The target was glycine cleavage system protein H from Bacteroidota, possibly one domain of it; the binder was an antibody Fv, with residues numbered sequentially along each chain.

Target sequence: MIYYTTSHEWIHFQTIEATIGITSFRLAGVKQIKGIEFVRVYGFKKRREVLANIQFDNSRFQVRMPVDGNIISINDVDLLVSQNLLLTRPESEGWLVKILVSQPCPRTGLIPLEEYNSIIPLDQKGFPR

Starting heavy and light chains: VH: EVQLQESGPSLVKPSQTLSLTCSVTGDSVSSNQWSWIRKFPGNKLEYMGYISSAGKGVYHPSLKSRISITRDTSKNQYYLQLNSVTTEDTATYYCASKNLYVWGAGTTVTVSS VL: DIVLTQSPATLSVTPGDSVSLSCRASQSVGVNLHWYQQKSHESPRLLIKYINYLESGIPSRFSGSGSGTDFTLSINSVETEDFGMYFCQQSPSKLYTFGGGTKLEIK

Predicted structure:
């Protein structure tokens, strides 16, 4: 089951694990990724802690934890070799991290696709922190 | 359901190249990451490396000069090549998903004259 | 490389006994410690992931515990189907490592 945040993270829950990335909408109009910095990626992070900084064109934005969890994997090999993967397949092979989800896992701030689609034009500039 | 099956020679001579195939069913070889592992006589397991979703091989440093992991998306297969084998490469070879949740049955390869 | 040291190398028991298998890591692996069973002529089977999460289909007599560098696989009331090799495996390194294994055998 895939959920979204109003700051343009997606999360795909796979039992006790989850995969996290950014939406294609967040990257709309981006021509080149200049860099991806994963921030203190092993160990526990709370919801809204920064997990990565993404540099593109003349801008950057922060990707934040959708939920509490332990980062157990980062997609550094594929994204380092082909940063185009983040632009072309951000919601599949362009994932950023995998986590072990906290137990219990409150899903505060997660919204389904239909609700995410209803807010995209209004919120895209309001969430980068 | 994902299934993995190794195939290749059971006997390889020293200094030759060991070539193994893993056939993947129930998933696309390009939509996941896939590993090769071997078990030596004496029950020691060695993680040899994996192929990433973008097709990049990542290898154990001790093997890096001799190993290649590649794939063929049209056949839904991925491959191990190990060059310049010695008798110390005699092992049972397994393919597995990167997370090691799904394993093939294994194929025993003996390196001898 | 993260070295995983398993002890004992061999554990001889009678069905019905309860046992504990040890795995020690050369540096902290956090929660990224997993346990596999391998019976003769079979491939490894995942038993426990992330220290203490039992894999689907694994009997509840298996359990895992520990933290950081010291981990334990426990089998409460060993059954005849449980005999074989047991390996721990770490996953925070990009290139995983396995412990040397513990052989569980019938006394």
């Amino acid at each position: 089951m895939i959920y979204y945040t109003t700051s343009h993270e997606w999360i795909h829950f796979q039992t006790i694990e989850a995969t996290i990335g950014i939406t294609s909408f967040r990257l709309a109009g981006v021509k080149q990724i200049k860099g991806i910095e994963f921030v203190r990626v092993y160990g526990f992070k709370k919801r809204r802690e920064v997990l990565a900084n993404i540099q593109f064109d003349n801008s950057r934005f922060q990707v934040r934890m959708p939920v509490d969890g332990n980062i157990i994997s980062i997609n550094d090999v594929d994204l380092l070799v082909s940063q185009n993967l983040l632009l072309t397949r951000p919601e599949s092979e362009g994932w950023l991290v995998k986590i072990l989800v906290s137990q219990p896992c409150p899903r505060t701030g997660l919204i389904p696709l239909e609700e995410y689609n209803s807010i995209i034009p209004l919120d895209q500039k309001g969430f980068p922190r | 359901e994902v299934q993995l099956q190794e195939s290749g020679p059971s006997l390889v001579k020293p200094s030759q190249t060991l070539s193994l195939t893993c056939s993947v069913t129930g998933d696309s070889v390009s939509s996941n990451q896939w590993s090769w592992i071997r078990k030596f006589p004496g029950n020691k397991l060695e993680y040899m490396g994996y192929i990433s979703s973008a097709g990049k091989g990542v290898y154990h440093p001790s093997l890096k000069s001799r190993i290649s992991i590649t794939r063929d998306t049209s056949k839904n297969q991925y491959y191990l090549q190990l060059n310049s084998v010695t008798t110390e490469d005699t092992a049972t070879y397994y393919c597995a998903s990167k997370n090691l949740y799904v394993w093939g049955a294994g194929t025993t390869v003996t390196v001898s004259s | 490389d993260i070295v995983l040291t398993q002890s004992p190398a061999t554990l001889s028991v009678t069905p019905g006994d309860s046992v504990s298998l040890s795995c020690r890591a050369s540096q902290s692996v956090g929660v990224n410690l997993h346990w596999y069973q391998q019976k003769s002529h079979e491939s490894p089977r995942l038993l426990i992931k992330y220290i203490n999460y039992l894999e689907s289909g694994i009997p509840s007599r298996f359990s895992g515990s520990g933290s950081g560098t010291d981990f334990t696989l426990s089998i409460n009331s060993v059954e005849t189907e449980d005999f074989g090799m047991y390996f721990c495996q770490q996953s925070p390194s990009k290139l995983y490592t396995f412990g040397g294994g513990t052989k569980l055998e019938i006394k």

All structures here were computed, and so was every effect on binding, judged from how a structure prediction model scored the interface; nothing was measured.

Step 1. After heavy p.Ser53Tyr (CDR-H2) and light p.Val31Met (CDR-L1), the binder was predicted to bind more loosely than the starting design, which stayed the current lead. Heavy Ser53 had made a backbone hydrogen bond to target Asp78. Tyr53 kept it and added packing on target Asp78 and Glu93. Light Val31 had packed on target Asn70 and Leu100, whereas Met31 reached only Leu100. The salt bridge from light Lys94 to target Asp76 was also lost. Extra bulk at heavy 53 may have been unwelcome, but the two mutations were not separated.

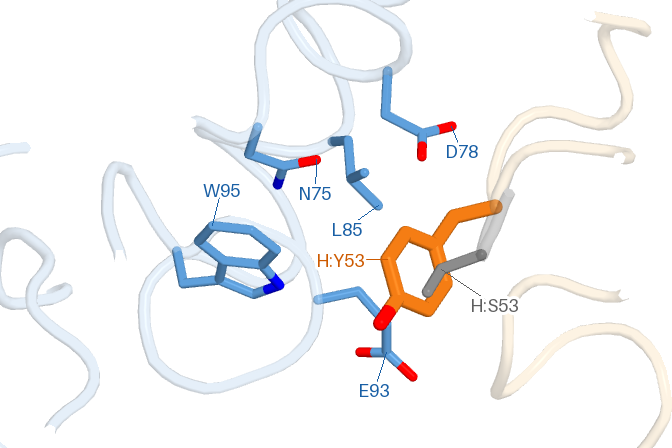
Heavy p.Ser53Tyr beside target Asp78 and Glu93, with the old side chain in gray, the new one in orange and the target's residues in blue. Each close-up shows one of several predicted models, with close polar atoms joined by dashes; some don't hold up in repeat predictions, and the text doesn't count them.

Step 2. Introducing heavy p.Ser31Thr (CDR-H1) and heavy p.Ala54Val (CDR-H2) into the binder increased its predicted affinity for the target, and the double mutant became the current lead. Residue 31 made only marginal contact with target Glu93, before and after. Ala54 had packed on target Asp78 and made a backbone hydrogen bond to it. Val54 gave up that bond but packed on both Asp78 and Val81. The larger nonpolar side chain probably suited Val81, though the pair shares the credit. Light Lys94 also gained a hydrogen bond to the backbone of target Ile74.

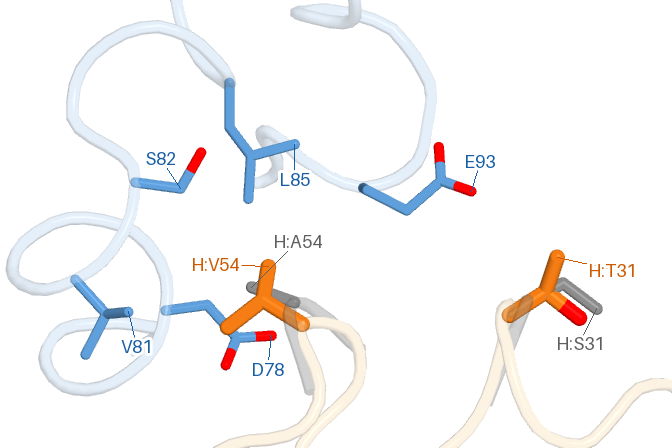
Heavy p.Ala54Val and p.Ser31Thr, with target Asp78, Val81 and Glu93.

Step 3. Heavy p.Ser52Leu (CDR-H2), applied to the current lead, was predicted to yield a much looser binder of the target, so it was not carried forward. Ser52 had hydrogen-bonded to target Asp78; Leu52 packed on Asp78 and Val81 instead. Heavy Gln33 and Ser53 formed new hydrogen bonds, to target Asp78 and Glu93, but the backbone bond from Ser53 to Asp78 disappeared. This was a single mutation, so the loss belongs to it. Leucine cannot hydrogen-bond through its side chain, which probably made it a poor partner for a charged aspartate.

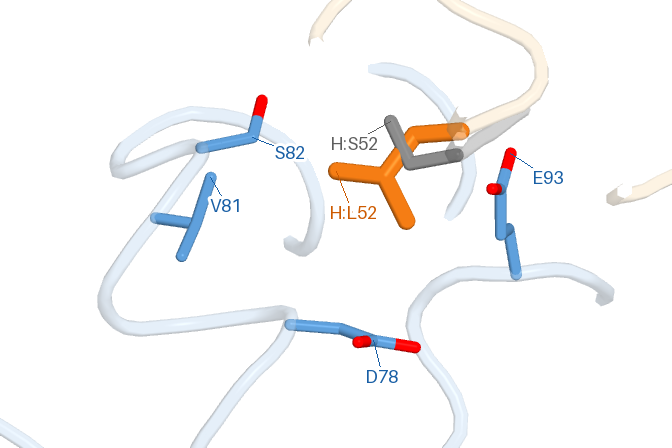
Heavy p.Ser52Leu near target Asp78 and Val81, with the old binder laid onto the new pose.

Step 4. The variant carrying heavy p.Thr31Leu (CDR-H1), heavy p.Ser53Ile (CDR-H2) and light p.Tyr50Met (CDR-L2) lost a great deal of predicted affinity, and the current lead stood. Before the change, light Tyr50 had packed on target Ile16, Glu17, Ile72 and Leu100 and hydrogen-bonded to Glu17. Heavy Ser53 had held Asp78 through its backbone, and Thr31 had hardly met Glu93. The model could not place the triple mutant reliably, so its new contacts cannot be read. Losing the tyrosine hydroxyl near Glu17 may have hurt, but no single mutation can be blamed.

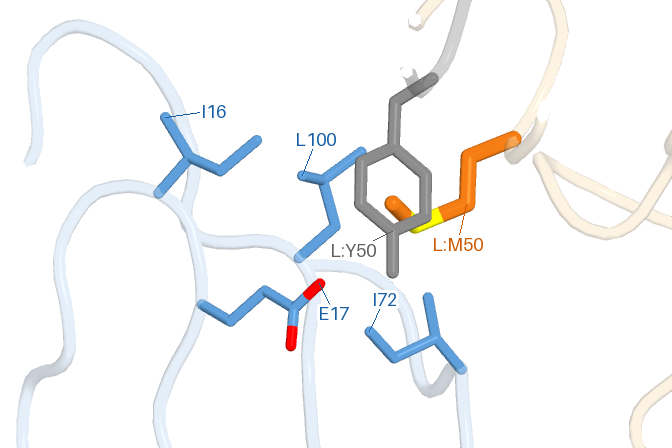
Light p.Tyr50Met, with target Ile16, Glu17, Ile72 and Leu100.

Step 5. After heavy p.Thr31Ser (CDR-H1) and heavy p.Ser52Asn (CDR-H2), the binder was predicted to bind more loosely, and the current lead was kept. Ser31 lost even the slight contact that Thr31 had made with target Glu93. Ser52's hydrogen bond to target Asp78 gave way to packing on Asp78 and a hydrogen bond to target Ser82. Nearby, the Ser53 backbone bond to Asp78 and the packing of Val54 on Asp78 were lost. The larger Asn52 may have disturbed this stretch of the heavy chain, although Thr31Ser came with it.

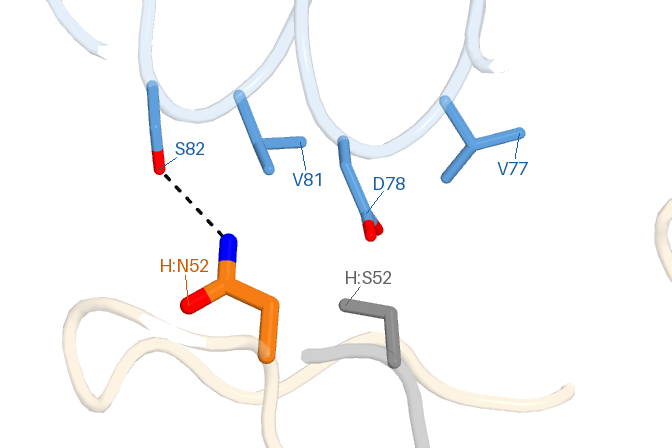
Heavy p.Ser52Asn, with target Asp78, Ser82 and Val81.

Step 6. Introducing heavy p.Ser53Thr (CDR-H2) into the binder left its predicted affinity for the target about unchanged, and the current lead was retained. The backbone hydrogen bond from residue 53 to target Asp78 survived, and the Thr53 side chain added one of its own to the same aspartate. Against that, light Lys94 lost its bond to the backbone of target Ile74, and light Tyr53 no longer packed on target Gln103. Threonine is close to serine in size and polarity, which probably explains the small effect.

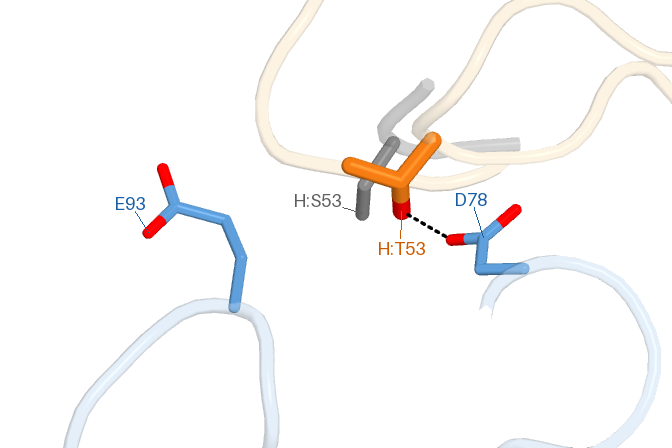
Heavy p.Ser53Thr beside target Asp78 and Glu93.

Step 7. Light p.Pro92Ile (CDR-L3), applied to the current lead, was predicted to yield a tighter binder of the target and became the new lead. Pro92 had only grazed target Tyr42, while Ile92 packed on it. Light Asn32 also gained a hydrogen bond to the backbone of target Ile72, although light Tyr50 stopped packing on Ile16 and light Tyr53 on Gln103. As a lone mutation, Pro92Ile takes the credit, and the likeliest reason is better nonpolar contact with the tyrosine ring.

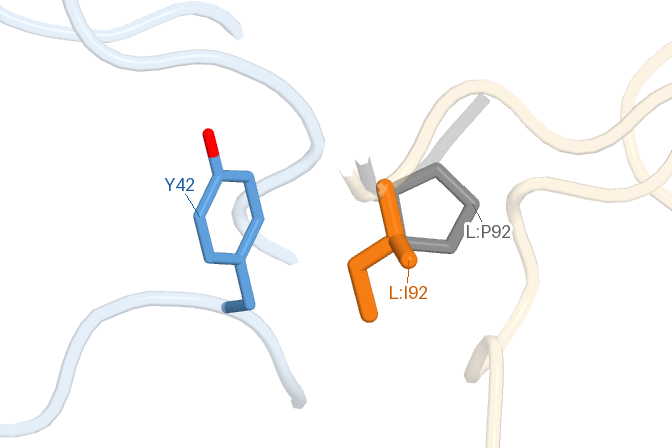
Light p.Pro92Ile against target Tyr42.

Step 8. The variant with heavy p.Ser53His and heavy p.Val54Arg (both CDR-H2) lost predicted affinity, leaving the lead in place. In that lead, Ser53 hydrogen-bonded to target Asp78 through both backbone and side chain; His53 kept only the backbone bond. Val54 had packed on target Asp78 and Val81. Arg54 packed on Asp78 and Leu85 and formed a salt bridge with Glu93. The new charge pairing evidently did not make up for the rest, perhaps because nonpolar contact with Val81 was given up. The two mutations were not tested apart.

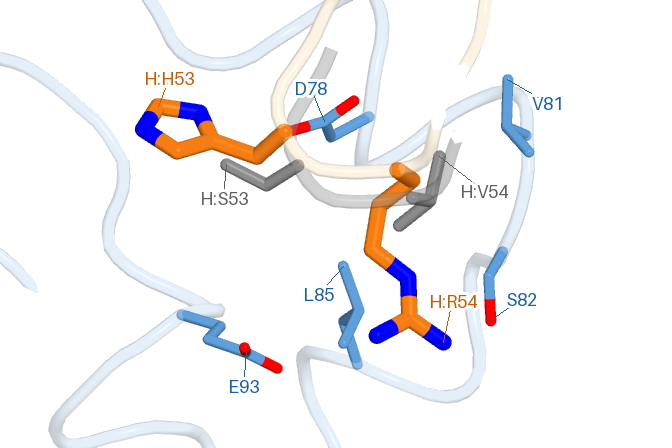
Heavy p.Val54Arg and p.Ser53His, with target Asp78, Val81, Leu85 and Glu93.

Step 9. After heavy p.Ser53Ala (CDR-H2), the binder was predicted to bind about as before, and the current lead stayed. Ala53 could not make the side-chain hydrogen bond that Ser53 had made to target Asp78, but the backbone bond remained. Heavy Val54 also stopped packing on target Val81. Since removing the hydroxyl cost little, the backbone contact was probably the more useful part of this position.

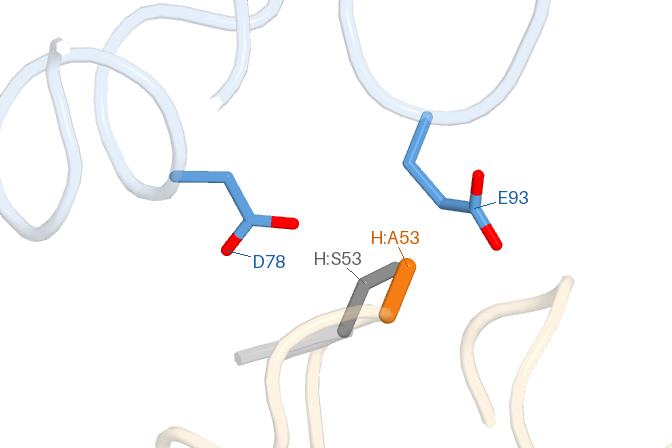
Heavy p.Ser53Ala near target Asp78 and Glu93.

Step 10. Introducing heavy p.Thr31Ser (CDR-H1), light p.Ile92Pro and light p.Lys94Ser (both CDR-L3) into the binder greatly decreased its predicted affinity for the target, and the lead was unchanged. Residue 31 still made only slight contact with target Glu93. Pro92 gave up the packing on target Tyr42. Lys94 had formed a salt bridge with target Asp76, hydrogen-bonded to the backbone of Ile74 and packed on Val77; Ser94 had no lasting contact with the target. A short, uncharged serine cannot replace that salt bridge, a likely part of the loss. Undoing the gain of step 7 probably contributed too, but the shares are unknown.

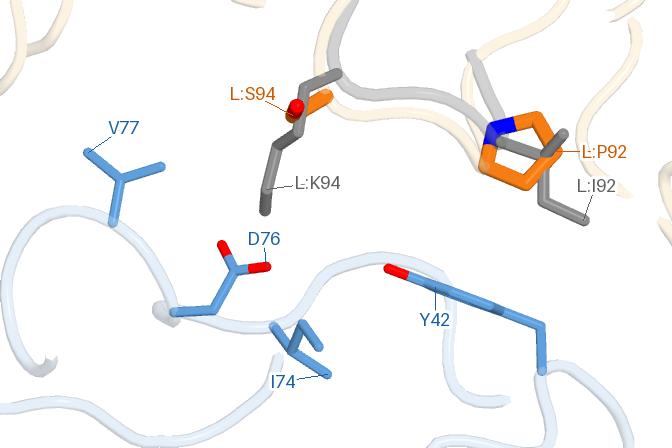
Light p.Lys94Ser and p.Ile92Pro, with target Asp76, Ile74, Val77 and Tyr42.

Step 11. Heavy p.Tyr101Trp (CDR-H3), applied to the current lead, was predicted to yield a binder roughly equivalent to it, so the lead was kept. Tyr101 had hydrogen-bonded to target Glu17, and Trp101 only skimmed that residue. Light Tyr50 regained packing on target Ile16, while light Lys49 lost its own packing there. The hydrogen bond from light Tyr50 to Glu17 persisted, which may be why losing the one from residue 101 mattered little.

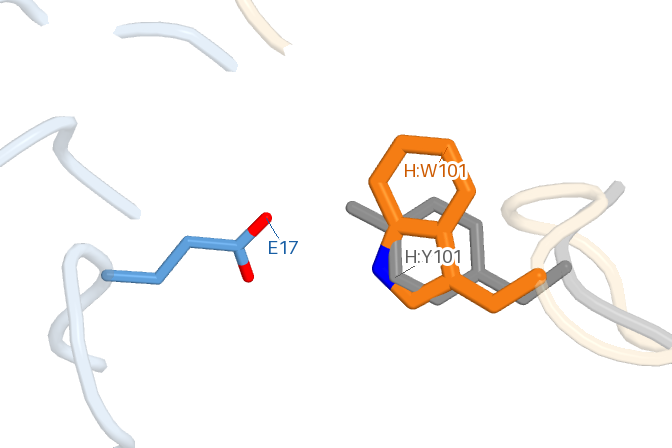
Heavy p.Tyr101Trp beside target Glu17.

Step 12. The variant with light p.Val31Ala (CDR-L1) and light p.Tyr53Met (CDR-L2) lost much predicted affinity, and the current lead stood. Val31 had packed on target Asn70 and Leu100; the smaller Ala31 left only a trace of contact with Leu100. Tyr53 had packed on target Ile16 and Leu100, and Met53 still did. The contacts therefore point to the shortened side chain at 31, but they do not isolate it, and losing an aromatic ring at 53 may also have counted.

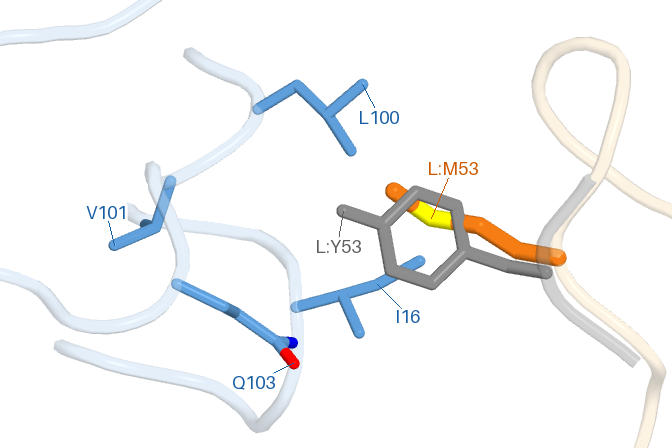
Light p.Tyr53Met, with target Ile16, Leu100, Val101 and Gln103.

Step 13. After light p.Glu55Asp (CDR-L2), the binder was predicted to bind about as before, and the lead did not change. Neither Glu55 nor Asp55 had a lasting contact with the target, and the negative charge was the same, so a small effect was unsurprising. Elsewhere, heavy Val54 lost its packing on target Val81 and light Ile92 its packing on target Tyr42. The mutation does not obviously explain those shifts.

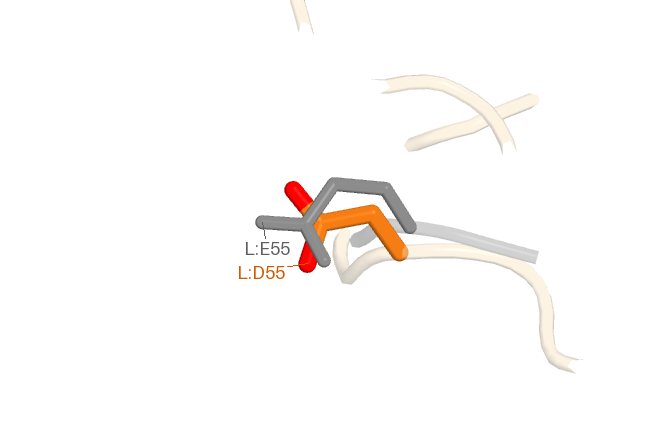
Light p.Glu55Asp, with no target residue close enough to be drawn.

Step 14. Introducing heavy p.Thr31Met (CDR-H1) and light p.Ser91Met (CDR-L3) into the binder decreased its predicted affinity for the target, and the current lead remained. Met31 packed on target Glu93, which Thr31 had scarcely met. Residue 91 stayed at the margin of target Ile72 either way. Light Asn32 and Lys94 lost their hydrogen bonds to the backbones of target Ile72 and Ile74. A nonpolar methionine against a charged glutamate was probably a weak match, but the two mutations cannot be told apart.

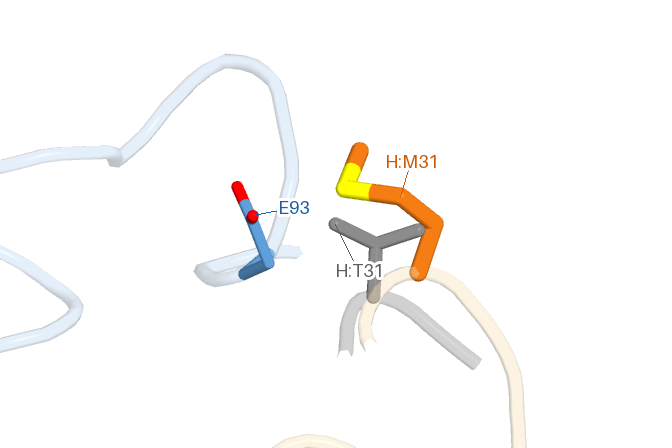
Heavy p.Thr31Met against target Glu93.

Step 15. Heavy p.Val54Ser (CDR-H2) and light p.Lys49Phe (framework), applied to the current lead, were predicted to yield a much looser binder, and neither was kept. Val54 had packed on target Asp78 and Val81; Ser54 hydrogen-bonded to Asp78 instead. Light residue 49 packed on target Ile16 both as lysine and as phenylalanine. Other contacts went missing: the heavy Ser53 backbone bond to Asp78, the heavy Tyr101 bond to Glu17 and the packing of light Val31 on Leu100. Loss of nonpolar surface at 54 may have contributed, though the pair was tested only together.

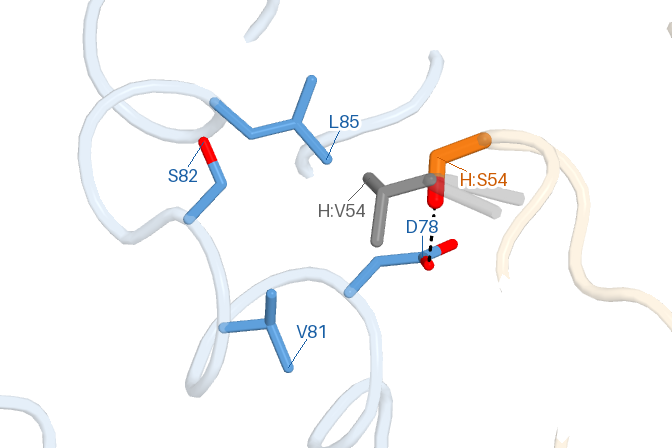
Heavy p.Val54Ser, with target Asp78, Val81 and Leu85.

Step 16. The variant with light p.Gly30Tyr, light p.Leu33Phe (both CDR-L1) and light p.Ser93Gln (CDR-L3) gained predicted affinity and became the new lead. Gly30 had no lasting contact with the target; Tyr30 packed on target Tyr42 and Gly43. Residues 33 and 93 had none before or after, and light Lys94 stopped packing on target Val77. The added aromatic contact at Tyr42 is the most visible reason for the gain, but the three mutations arrived together and share the credit.

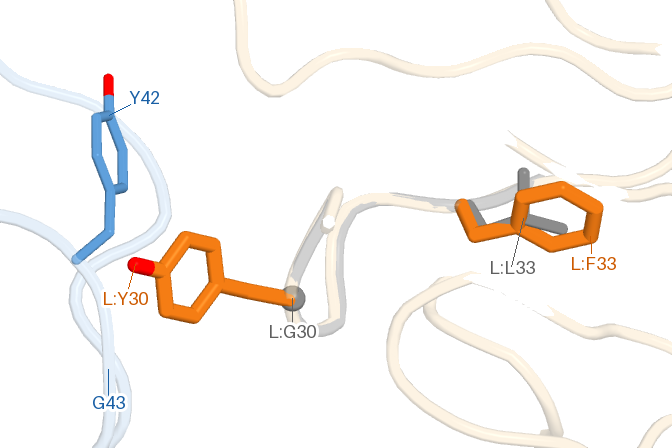
Light p.Gly30Tyr and p.Leu33Phe, with target Tyr42 and Gly43.

That lead was the best design overall, predicted to bind far better than the starting one. It carried heavy Ser31Thr and Ala54Val, and light Gly30Tyr, Leu33Phe, Pro92Ile and Ser93Gln.

Best heavy and light chains: VH: EVQLQESGPSLVKPSQTLSLTCSVTGDSVSTNQWSWIRKFPGNKLEYMGYISSVGKGVYHPSLKSRISITRDTSKNQYYLQLNSVTTEDTATYYCASKNLYVWGAGTTVTVSS VL: DIVLTQSPATLSVTPGDSVSLSCRASQSVYVNFHWYQQKSHESPRLLIKYINYLESGIPSRFSGSGSGTDFTLSINSVETEDFGMYFCQQSIQKLYTFGGGTKLEIK

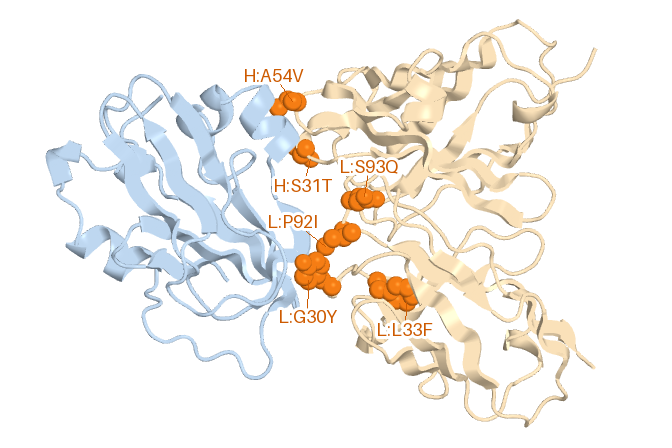
The whole complex of the best design, with the target in pale blue, the binder in pale orange and the side chains that differ from the start as orange spheres.

Taken together, the predictions favored a binder that met target Asp78 with small residues from CDR-H2. Heavy 52 was best left as serine: leucine there was costly by itself, and asparagine lost ground in a pair. Heavy 53 needed mainly its backbone bond, and serine, threonine and alanine served about equally. Tyrosine, histidine and isoleucine appeared only in combinations that lost. At heavy 54, valine was favored over alanine, arginine and serine, though always alongside another mutation.

On the light chain, target Tyr42 rewarded nonpolar or aromatic contact. Isoleucine at 92 was the clearest gain, and tyrosine at 30 a probable one. Lysine at 94 suited the acidic Asp76 and was worth keeping, as were valine at 31 and tyrosine at 50 and 53 around Ile16, Ile72 and Leu100, although the evidence for all four came from combined mutations. Heavy 101 accepted tyrosine or tryptophan near Glu17, and light 55, away from the target, accepted aspartate.

The things to avoid were a nonpolar side chain in place of serine at heavy 52, and proline at light 92. Less certainly, the predictions also warned against bulk at heavy 53, nonpolar residues at heavy 31 near Glu93, and loss of the positive charge at light 94.